User: The site on this terminase small subunit from Hyphomicrobiales is a long, greasy helical surface, with charged residues around it and an exposed strand at one end. How can a small protein cover the hydrocarbon while satisfying the polar groups?

The target: MAKKPTVAPPTPRAFALTGEEMISASGAASLLGITTQWLRQLAANGYVPAAVKGKYPLVEVVQGYVRSLKDEERRSTKSAADNGLKAARQREVELRIAKEEGRLVEMDDVEAVSSSILATLRAELAGLPASVTRDVKLREEIEKGLNGAFARSQNKFREASEALRSGRDPLGTDREDDA

The starting minibinder: DEYIEFDEAKKLLDEFLEEHYEETGEILPPDAPEELKEIKDSAFDKMDELLEKIKERNKEKQKKQ

Here is the predicted structure of the unmutated complex.
């Protein structure tokens, strides 16, 4: 005959813990799901009161354990944030040096140059259709062709700019503090 | 915000300007006036001037920091 556990289920005490309950070291460790060695370490580090006659105050043990987990989490998060800040500052210095050496330009400036040059070409070429032919129909076809060429050039440059921003953005770390 | 090497930017703009000039020449009659060549050369000179101004502006801005 298999031996059954004889332990009756505990009667729940609805919200009636007084804070004076005492628990054995093995009971406290089992409750927290840790070893008694770990529990002793928590006591040595000041998170849990030292045992008195082999017993720990139940409420203070649980609260001390929770506090130890929150401190560990805080310490880990702070270390990661400090490393991220150092990396961001290094990138900022590298960008400043490259700009000072004249090796980098902003894509917005390149786009402005492209727009300025295309606008200038459009203005200078505007008179050519009338100067190369007196045939009204041929002049209109040339004007239509030139306007199409400007539109295509604008689109090609915009697409090239978007491709560079998405595929070759070595500076995508700018203002990453937003993330 | 986003940055590109100065030499890469110049190469990109040179290629686009050259392509636009070639397309324009295909649209005009074969006897297109020599003004088209002069307009092309002037556009390249202006582009180079604008890029150098931006380069010098960026250097001066960094030195004031």
């Amino acid at each position: 005959m298999a031996k059954k556990p004889t332990v009756a289920p505990p009667t729940p005490r609805a919200f009636a813990l007084t804070g004076e309950e005492m628990i054995s070291a093995s009971g406290a460790a089992s409750l927290l799901g840790i070893t008694t060695q770990w529990l002793r370490q928590l006591a040595a580090n000041g998170y849990v009161p030292a045992a008195v006659k082999g017993k720990y105050p139940l409420v203070e043990v649980v609260q001390g354990y929770v506090r130890s987990l929150k401190d560990e989490e805080r310490r880990s998060t702070k270390s990661a944030a400090d490393n991220g800040l150092k990396a961001a500052r290094q990138r900022e210095v590298e960008l400043r040096i490259a700009k000072e050496e004249g090796r980098l330009v902003e894509m917005d400036d390149v786009e402005a140059v492209s727009s300025s040059i295309l606008a200038t070409l459009r203005a200078e070429l505007a008179g050519l259709p009338a100067s190369v032919t007196r045939d009204v129909k041929l002049r209109e076809e040339i004007e239509k062709g030139l306007n199409g060429a400007f539109a295509r050039s604008q689109n090609k440059f915009r697409e090239a700019s978007e491709a560079l921003r998405s595929g070759r953005d070595p500076l995508g770390t700018d203002r990453e503090d937003d993330a | 915000d986003e940055y590109i090497e100065f030499d890469e930017a110049k190469k990109l703009l040179d290629e686009f300007l050259e392509e636009h000039y070639e397309e324009t020449g295909e649209i005009l009659p074969p006897d297109a006036p020599e003004e088209l060549k002069e307009i092309k050369d002037s556009a390249f000179d202006k582009m180079d001037e604008l890029l150098e101004k931006i380069k010098e502006r960026n250097k001066e801005k960094q030195k004031k920091q």

Reply: This design lays two helices along the surface and pairs a short strand with the target's. All structures and binding effects here are predictions, with no measurement behind them. The binder has 65 residues, and every target residue discussed is numbered above 90. Each variant is built on and compared with the incumbent, the best design so far.

User: What happens with leucine in place of Tyr3 on the strand, plus asparagine in place of His20 and isoleucine in place of Thr24 in helix 1?

Reply: Computed binding holds level, so the starting design stays. Leu3 gives up tyrosine's hydrogen bonds to target Lys99 and Glu106. Asn20 keeps the hydrogen bond to Ser153 but sheds histidine's packing, while Ile24 trades Leu125 for Phe150.

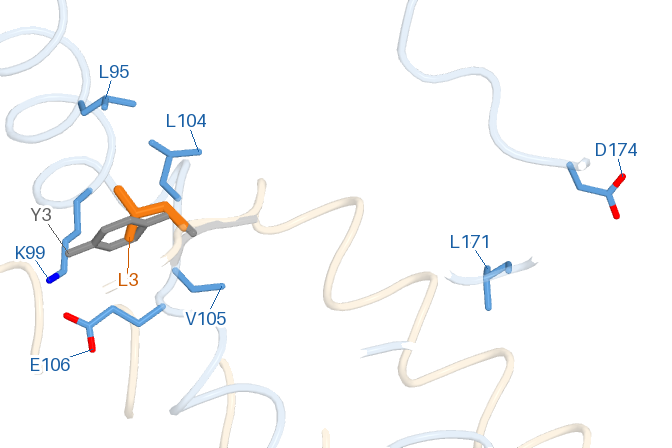
Leucine (orange) in place of Tyr3 (gray), with target Leu95, Leu104 and Glu106 in blue. Only one of the repeated predictions is pictured each time, with dashes for its possible hydrogen bonds; a bond that most other predictions lack is treated as absent in the text.

User: And isoleucine in place of Glu2 near the N-terminus, with arginine in place of Phe16 and isoleucine in place of Glu19 in helix 1?

Reply: That variant underperforms in silico. Salt bridges to target Arg165 and Lys156 disappear, and a charged side chain replaces the ring beside Phe157. Either change could be costly.

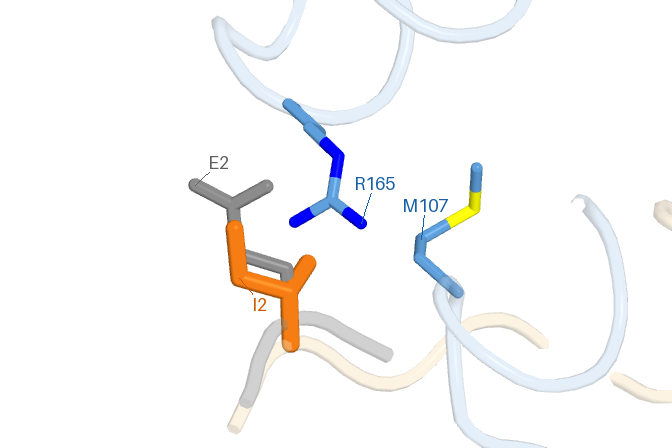
Isoleucine in place of Glu2 by target Met107 and Arg165, with the old binder overlaid on the new pose.

User: What about serine in place of Asp1, leucine in place of Tyr3 and asparagine in place of His20?

Reply: Computed binding goes up, and this becomes the incumbent. Asp1 puts a negative charge near target Asp108, whereas Ser1 hydrogen-bonds to that residue's side chain and backbone. Relief of repulsion is a plausible cause, since the other two swaps also appear in the level variant. That one carries Ile24 too, however, so serine's share is uncertain.

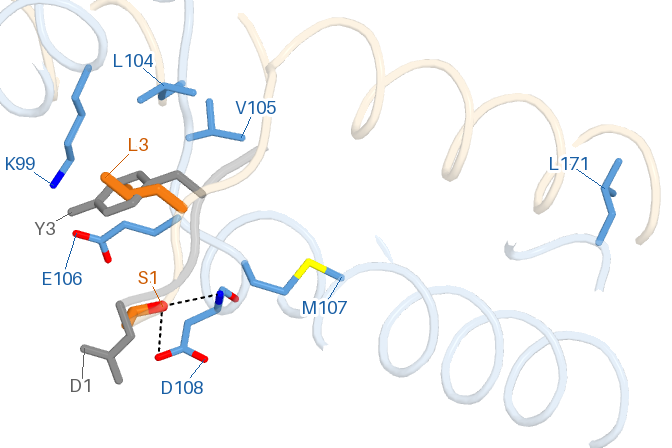
Serine in place of Asp1 and leucine in place of Tyr3, near target Lys99, Glu106 and Asp108.

User: Serine in place of Ile4 on the strand, with methionine in place of Ala9 and phenylalanine in place of Thr24 in helix 1?

Reply: A large predicted loss, with no reliable placement of the binder. In the incumbent, Ile4 rests on target Val105 and Met107, Ala9 on Val110, and Thr24 on Leu146. Serine removes nonpolar surface, and the two larger residues may crowd their neighbors.

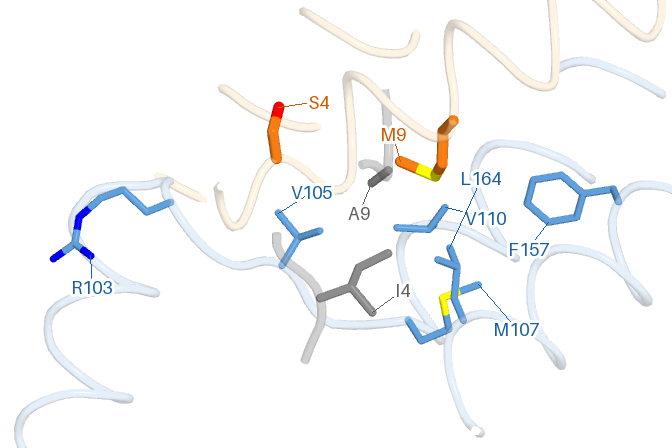
Serine in place of Ile4 and methionine in place of Ala9, overlaid on the earlier pose by target Val105, Met107 and Val110.

User: Within the helices, how about valine in place of Phe6, tyrosine in place of Leu13 and isoleucine in place of Leu50?

Reply: Computed binding falls sharply, and the complex has no trustworthy geometry. Leu13 normally nestles among target Val110, Val113, Ser114 and Phe157, where tyrosine may be too big. The other swaps could disturb packing at Val105 and Val113.

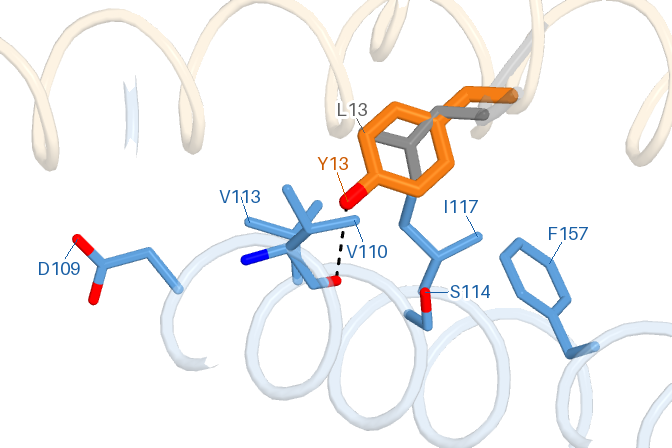
Tyrosine in place of Leu13 among target Val110, Val113, Ser114 and Phe157.

User: Tyrosine in place of Phe16, isoleucine in place of Pro29 in the connecting loop, and leucine in place of Glu35 in helix 2?

Reply: This underperforms badly in silico. Ile29 loses proline's hold on target Val132 and Ile142, and Tyr16 no longer reaches Leu118. Position 35 meets Leu128 either way. The lost nonpolar packing may be responsible, perhaps along with a change in loop shape.

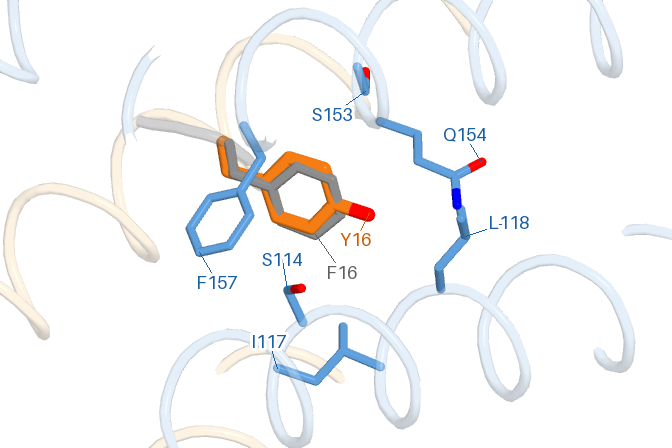
Tyrosine in place of Phe16 near target Ser114, Leu118, Ser153 and Phe157.

User: What of isoleucine in place of Leu12 and tryptophan in place of Glu23 in helix 1, with lysine in place of Asn58 in helix 2?

Reply: The predicted loss is large, and the binder's position becomes uncertain. Tryptophan cannot keep Glu23's salt bridges to target Arg152 and Lys156, and Lys58 could repel Lys99. Isoleucine, branched near the backbone, may fit less well against Phe157 and Ala160.

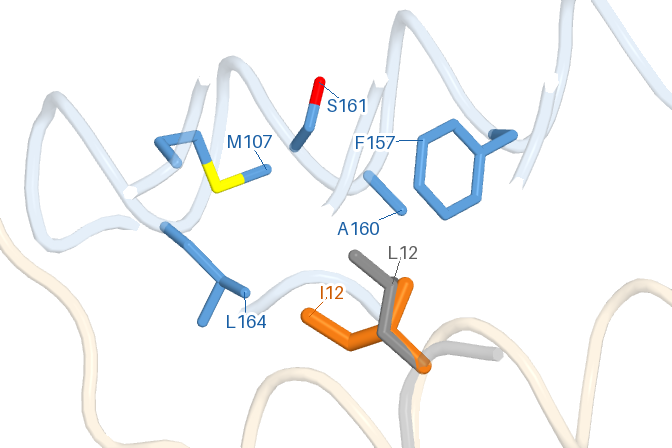
Isoleucine in place of Leu12, overlaid on the earlier pose beside target Phe157 and Ala160.

User: Arginine in place of Leu3, lysine in place of Leu12 and leucine in place of Glu19?

Reply: Computed binding goes far down. Lys12 leaves target Phe157 and Ala160 for Leu164, Arg3 loses Lys99, and Ser1's hydrogen bonds to Asp108 vanish. Leu19 does lean on Lys156, but charge probably suits the nonpolar patch at position 12 poorly.

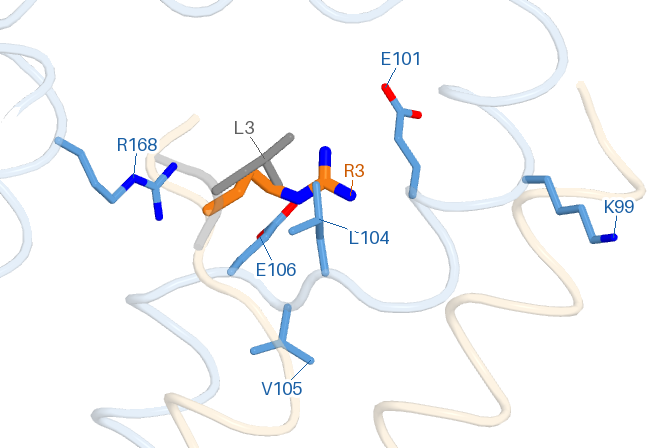
Arginine in place of Leu3 near target Lys99, Leu104 and Glu106.

User: Suppose leucine goes in place of Ile27 at the end of helix 1, and also in place of Lys46 and Ile54 in helix 2?

Reply: It underperforms by a wide margin in silico. Leu27 loses target Ile142, Leu46 lacks lysine's hydrogen bond to Thr120, and Ser1 loosens its grip, while Leu54 still touches Asp109. These modest changes do not fully explain so large a drop.

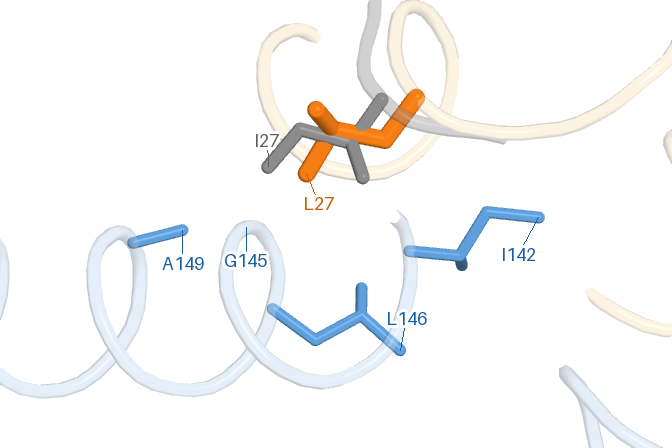
Leucine in place of Ile27 by target Ile142, Gly145 and Leu146.

User: Histidine in place of Ser1, asparagine in place of Leu12 and valine in place of Asn20?

Reply: That brings a predicted loss. His1 only grazes target Glu106 and Asp108, and Asn12 hardly reaches the nonpolar patch that leucine covers. Val20 stays against Phe150 but cannot hydrogen-bond to Ser153. All three swaps give something up, so the cost may be shared.

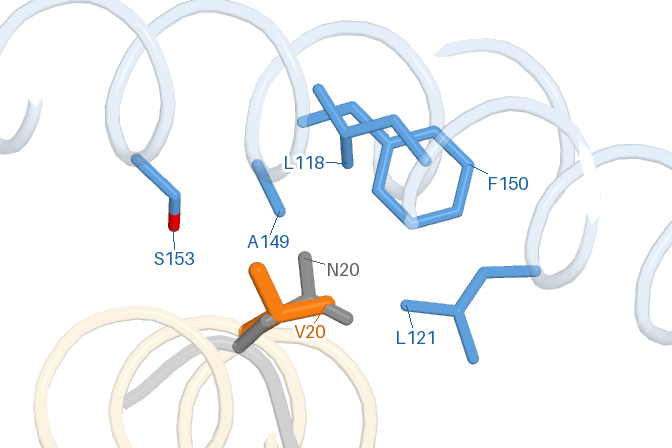
Valine in place of Asn20 near target Phe150 and Ser153.

User: How does tryptophan in place of Ile4 fare, with histidine in place of Ile39 and arginine in place of Ile54 in helix 2?

Reply: Computed binding drops steeply, and no dependable arrangement emerges. Tryptophan may overfill the space beside target Val105 and Met107, disrupting strand pairing. Histidine also brings polarity to where Ile39 meets Leu125. Whether Arg54 could pair with nearby Asp109 remains unclear.

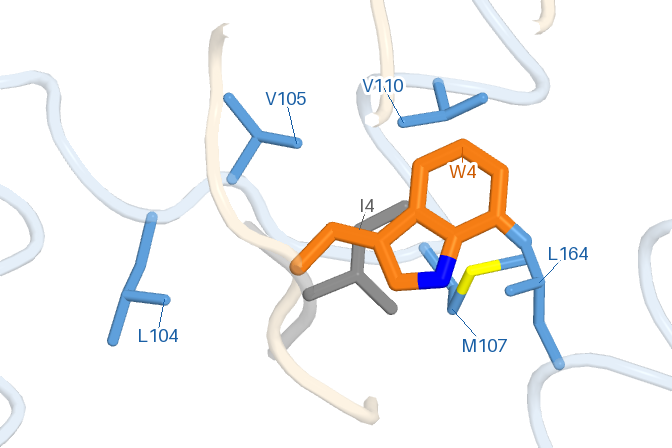
Tryptophan in place of Ile4 by target Val105, Met107 and Leu164.

User: Methionine in place of Glu5 on the strand, isoleucine in place of Phe16 and valine in place of Ile27?

Reply: The prediction is essentially unchanged, and the incumbent stays. Met5 reaches target Ala98, while Ile16 keeps Ser153 and Phe157 but trades Ser114 and Leu118 for Lys156. Val27 retains Ile142, Gly145 and Leu146, suggesting that branching near the backbone suits this spot.

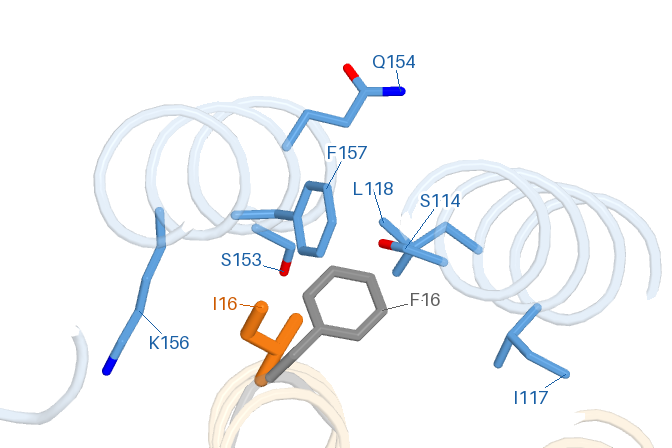
Isoleucine in place of Phe16 near target Ser153, Lys156 and Phe157.

User: Threonine in place of Glu5, with tyrosine in place of Lys40 and threonine in place of Asn58 in helix 2?

Reply: This outperforms the incumbent in silico, and all three swaps carry forward. Thr5 settles on target Leu95 and Ala98, whereas glutamate only skims the target. Tyr40 brings an idle position onto Leu121, and position 58 moves from Lys99 to Leu104 and Val105. Binder Asp7 and Glu8 also gain salt bridges to Arg103 and Arg91. The new contacts plausibly outweigh some packing lost elsewhere, though no single swap can be credited.

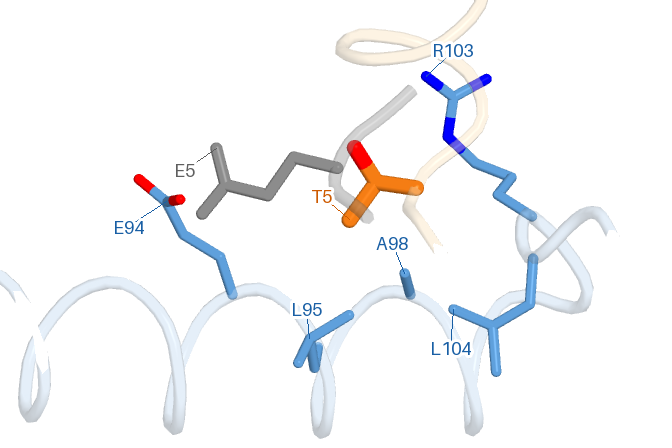
Threonine in place of Glu5 near target Leu95, Ala98 and Arg103.

User: Tyrosine in place of Phe6 and methionine in place of Leu12, with lysine in place of Met47 in helix 2?

Reply: It ties in silico and is not kept. Tyr6 preserves the backbone hydrogen bond to target Arg103. Met12 adds Met107 and Phe157, and Lys47 still lies against Ile117, presumably through its hydrocarbon stem. Thr5 and Asn20 each lose some packing.

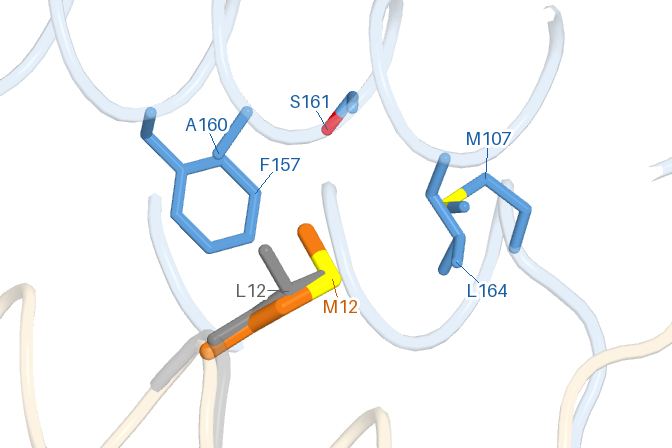
Methionine in place of Leu12 among target Met107, Phe157 and Ala160.

User: Glutamine in place of Glu2, leucine in place of Ala9 and alanine in place of Leu13?

Reply: A large predicted loss follows, and the binder shifts. Ala13 largely vacates leucine's pocket, Leu9 spreads onto target Val105 and Val113, and Ile4 loses its packing against Val105. Gln2 keeps the backbone bond to Met107 but forfeits the Arg165 salt bridge. Moving bulk along helix 1 probably changes how it seats.

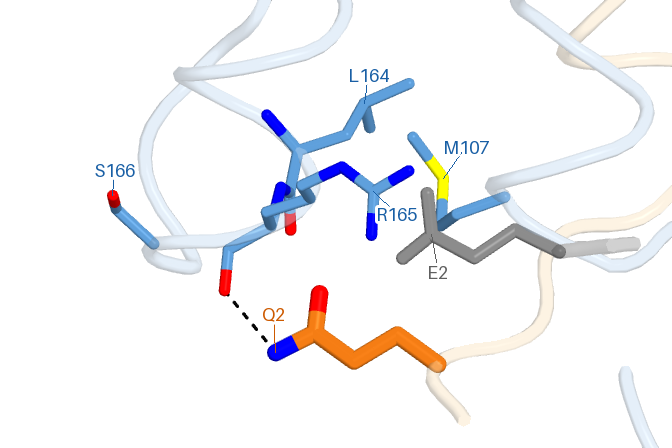
Glutamine in place of Glu2 by target Met107 and Arg165, with the old binder overlaid on the new pose.

User: Methionine in place of Leu12, with leucine in place of Lys46 and lysine in place of Arg57 in helix 2?

Reply: Computed binding stays about the same, so the incumbent remains. Lys57 preserves the salt bridge to target Asp109. Met12 and Leu46 broaden their packing, while Glu2's bridge to Arg165 goes. Leu46 is tolerated here, so it is unlikely to explain the three-leucine variant's result alone.

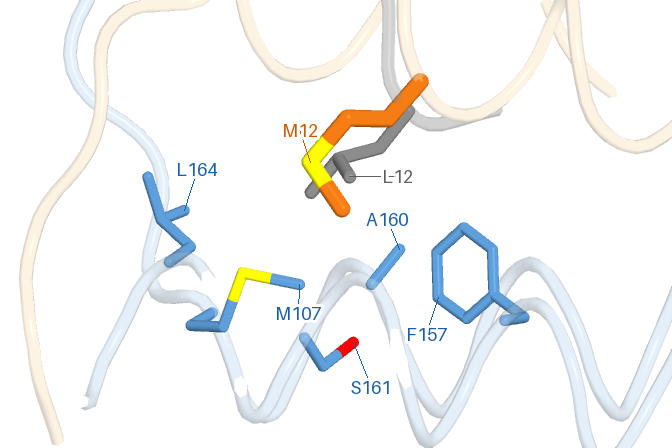
Methionine in place of Leu12 beside target Met107, Phe157 and Leu164.

User: Tryptophan in place of Glu23, with leucine in place of Glu35 and valine in place of Lys55 in helix 2?

Reply: There is no clear predicted change, and nothing carries forward. Trp23 lies along target Arg152, Ser153 and Lys156, perhaps compensating for the missing salt bridges. Leu35 keeps Leu128, and Val55 keeps Val105 but loses Arg103. Trp23 and Leu35 each appear in a heavy predicted loss above, yet neither seems inherently harmful.

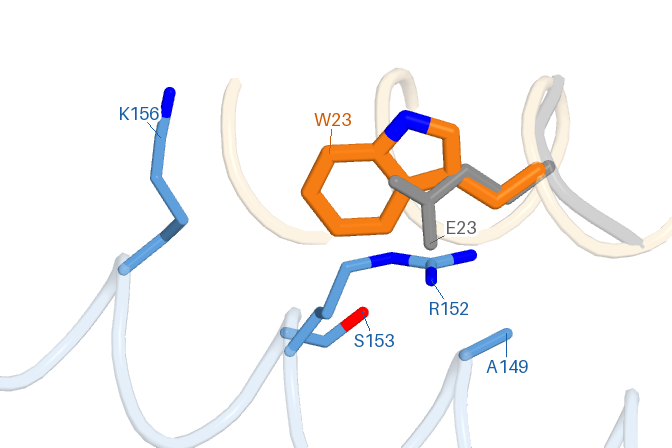
Tryptophan in place of Glu23 by target Arg152, Ser153 and Lys156.

User: Phenylalanine in place of Leu13, with asparagine in place of both Ala43 and Thr58 in helix 2?

Reply: Computed binding goes down. Phe13 touches the same residues as leucine, though it may fit them less comfortably. Asn43 adds a hydrogen bond to target Glu124, and Asn58 exchanges threonine's packing for one to the Leu104 backbone. Those bonds may not repay the cost of stripping water from the amides.

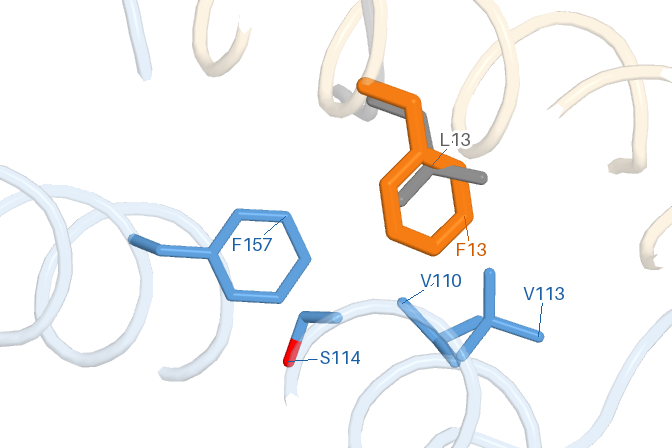
Phenylalanine in place of Leu13 among target Val110, Val113 and Phe157, with the old binder overlaid on the new pose.

User: Which design comes out best?

Reply: The incumbent, with a large predicted gain over the start and a confidently modelled interface. It carries Ser1, Leu3, Thr5, Asn20, Tyr40 and Thr58.

Its sequence: SELITFDEAKKLLDEFLEENYEETGEILPPDAPEELKEIYDSAFDKMDELLEKIKERTKEKQKKQ

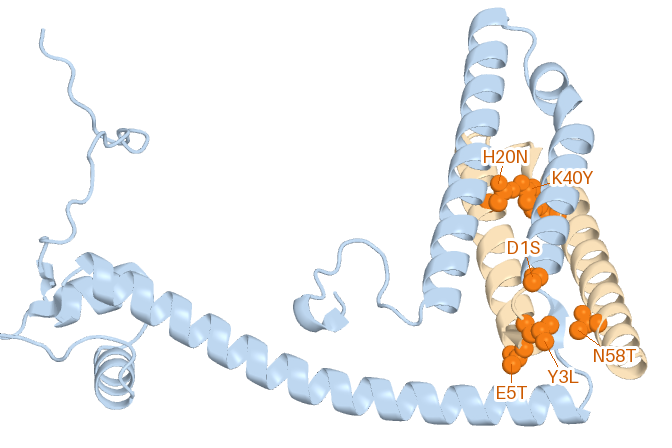
The final complex, with the target pale blue, the binder pale orange and side chains that differ from the start as orange spheres.

User: So what does this target want from a binder?

Reply: The predictions favor a paired strand followed by closely fitted nonpolar helical faces, though grouped swaps leave individual roles inferred. Binder positions 2, 4 and 6 make backbone hydrogen bonds to target Met107, Val105 and Arg103. The core favors medium aliphatic residues at 4 and 13, a small one at 9, and nonpolar ones at 12 and 16. Isoleucine or valine at 27 and proline at 29 cover the region around target Ile142, while Thr5, Tyr40 and Thr58 together extend the packing.

Among polar contacts, the models favor a small neutral hydrogen-bond donor at 1 beside target Asp108, a partner for Ser153 at 20, and a positive residue at 57 facing Asp109. Positions 23, 35, 47 and 55 appear more forgiving. The predictions argue against an acid at 1, polar residues at 12, extra bulk at 9, and large size changes at 4 or 13.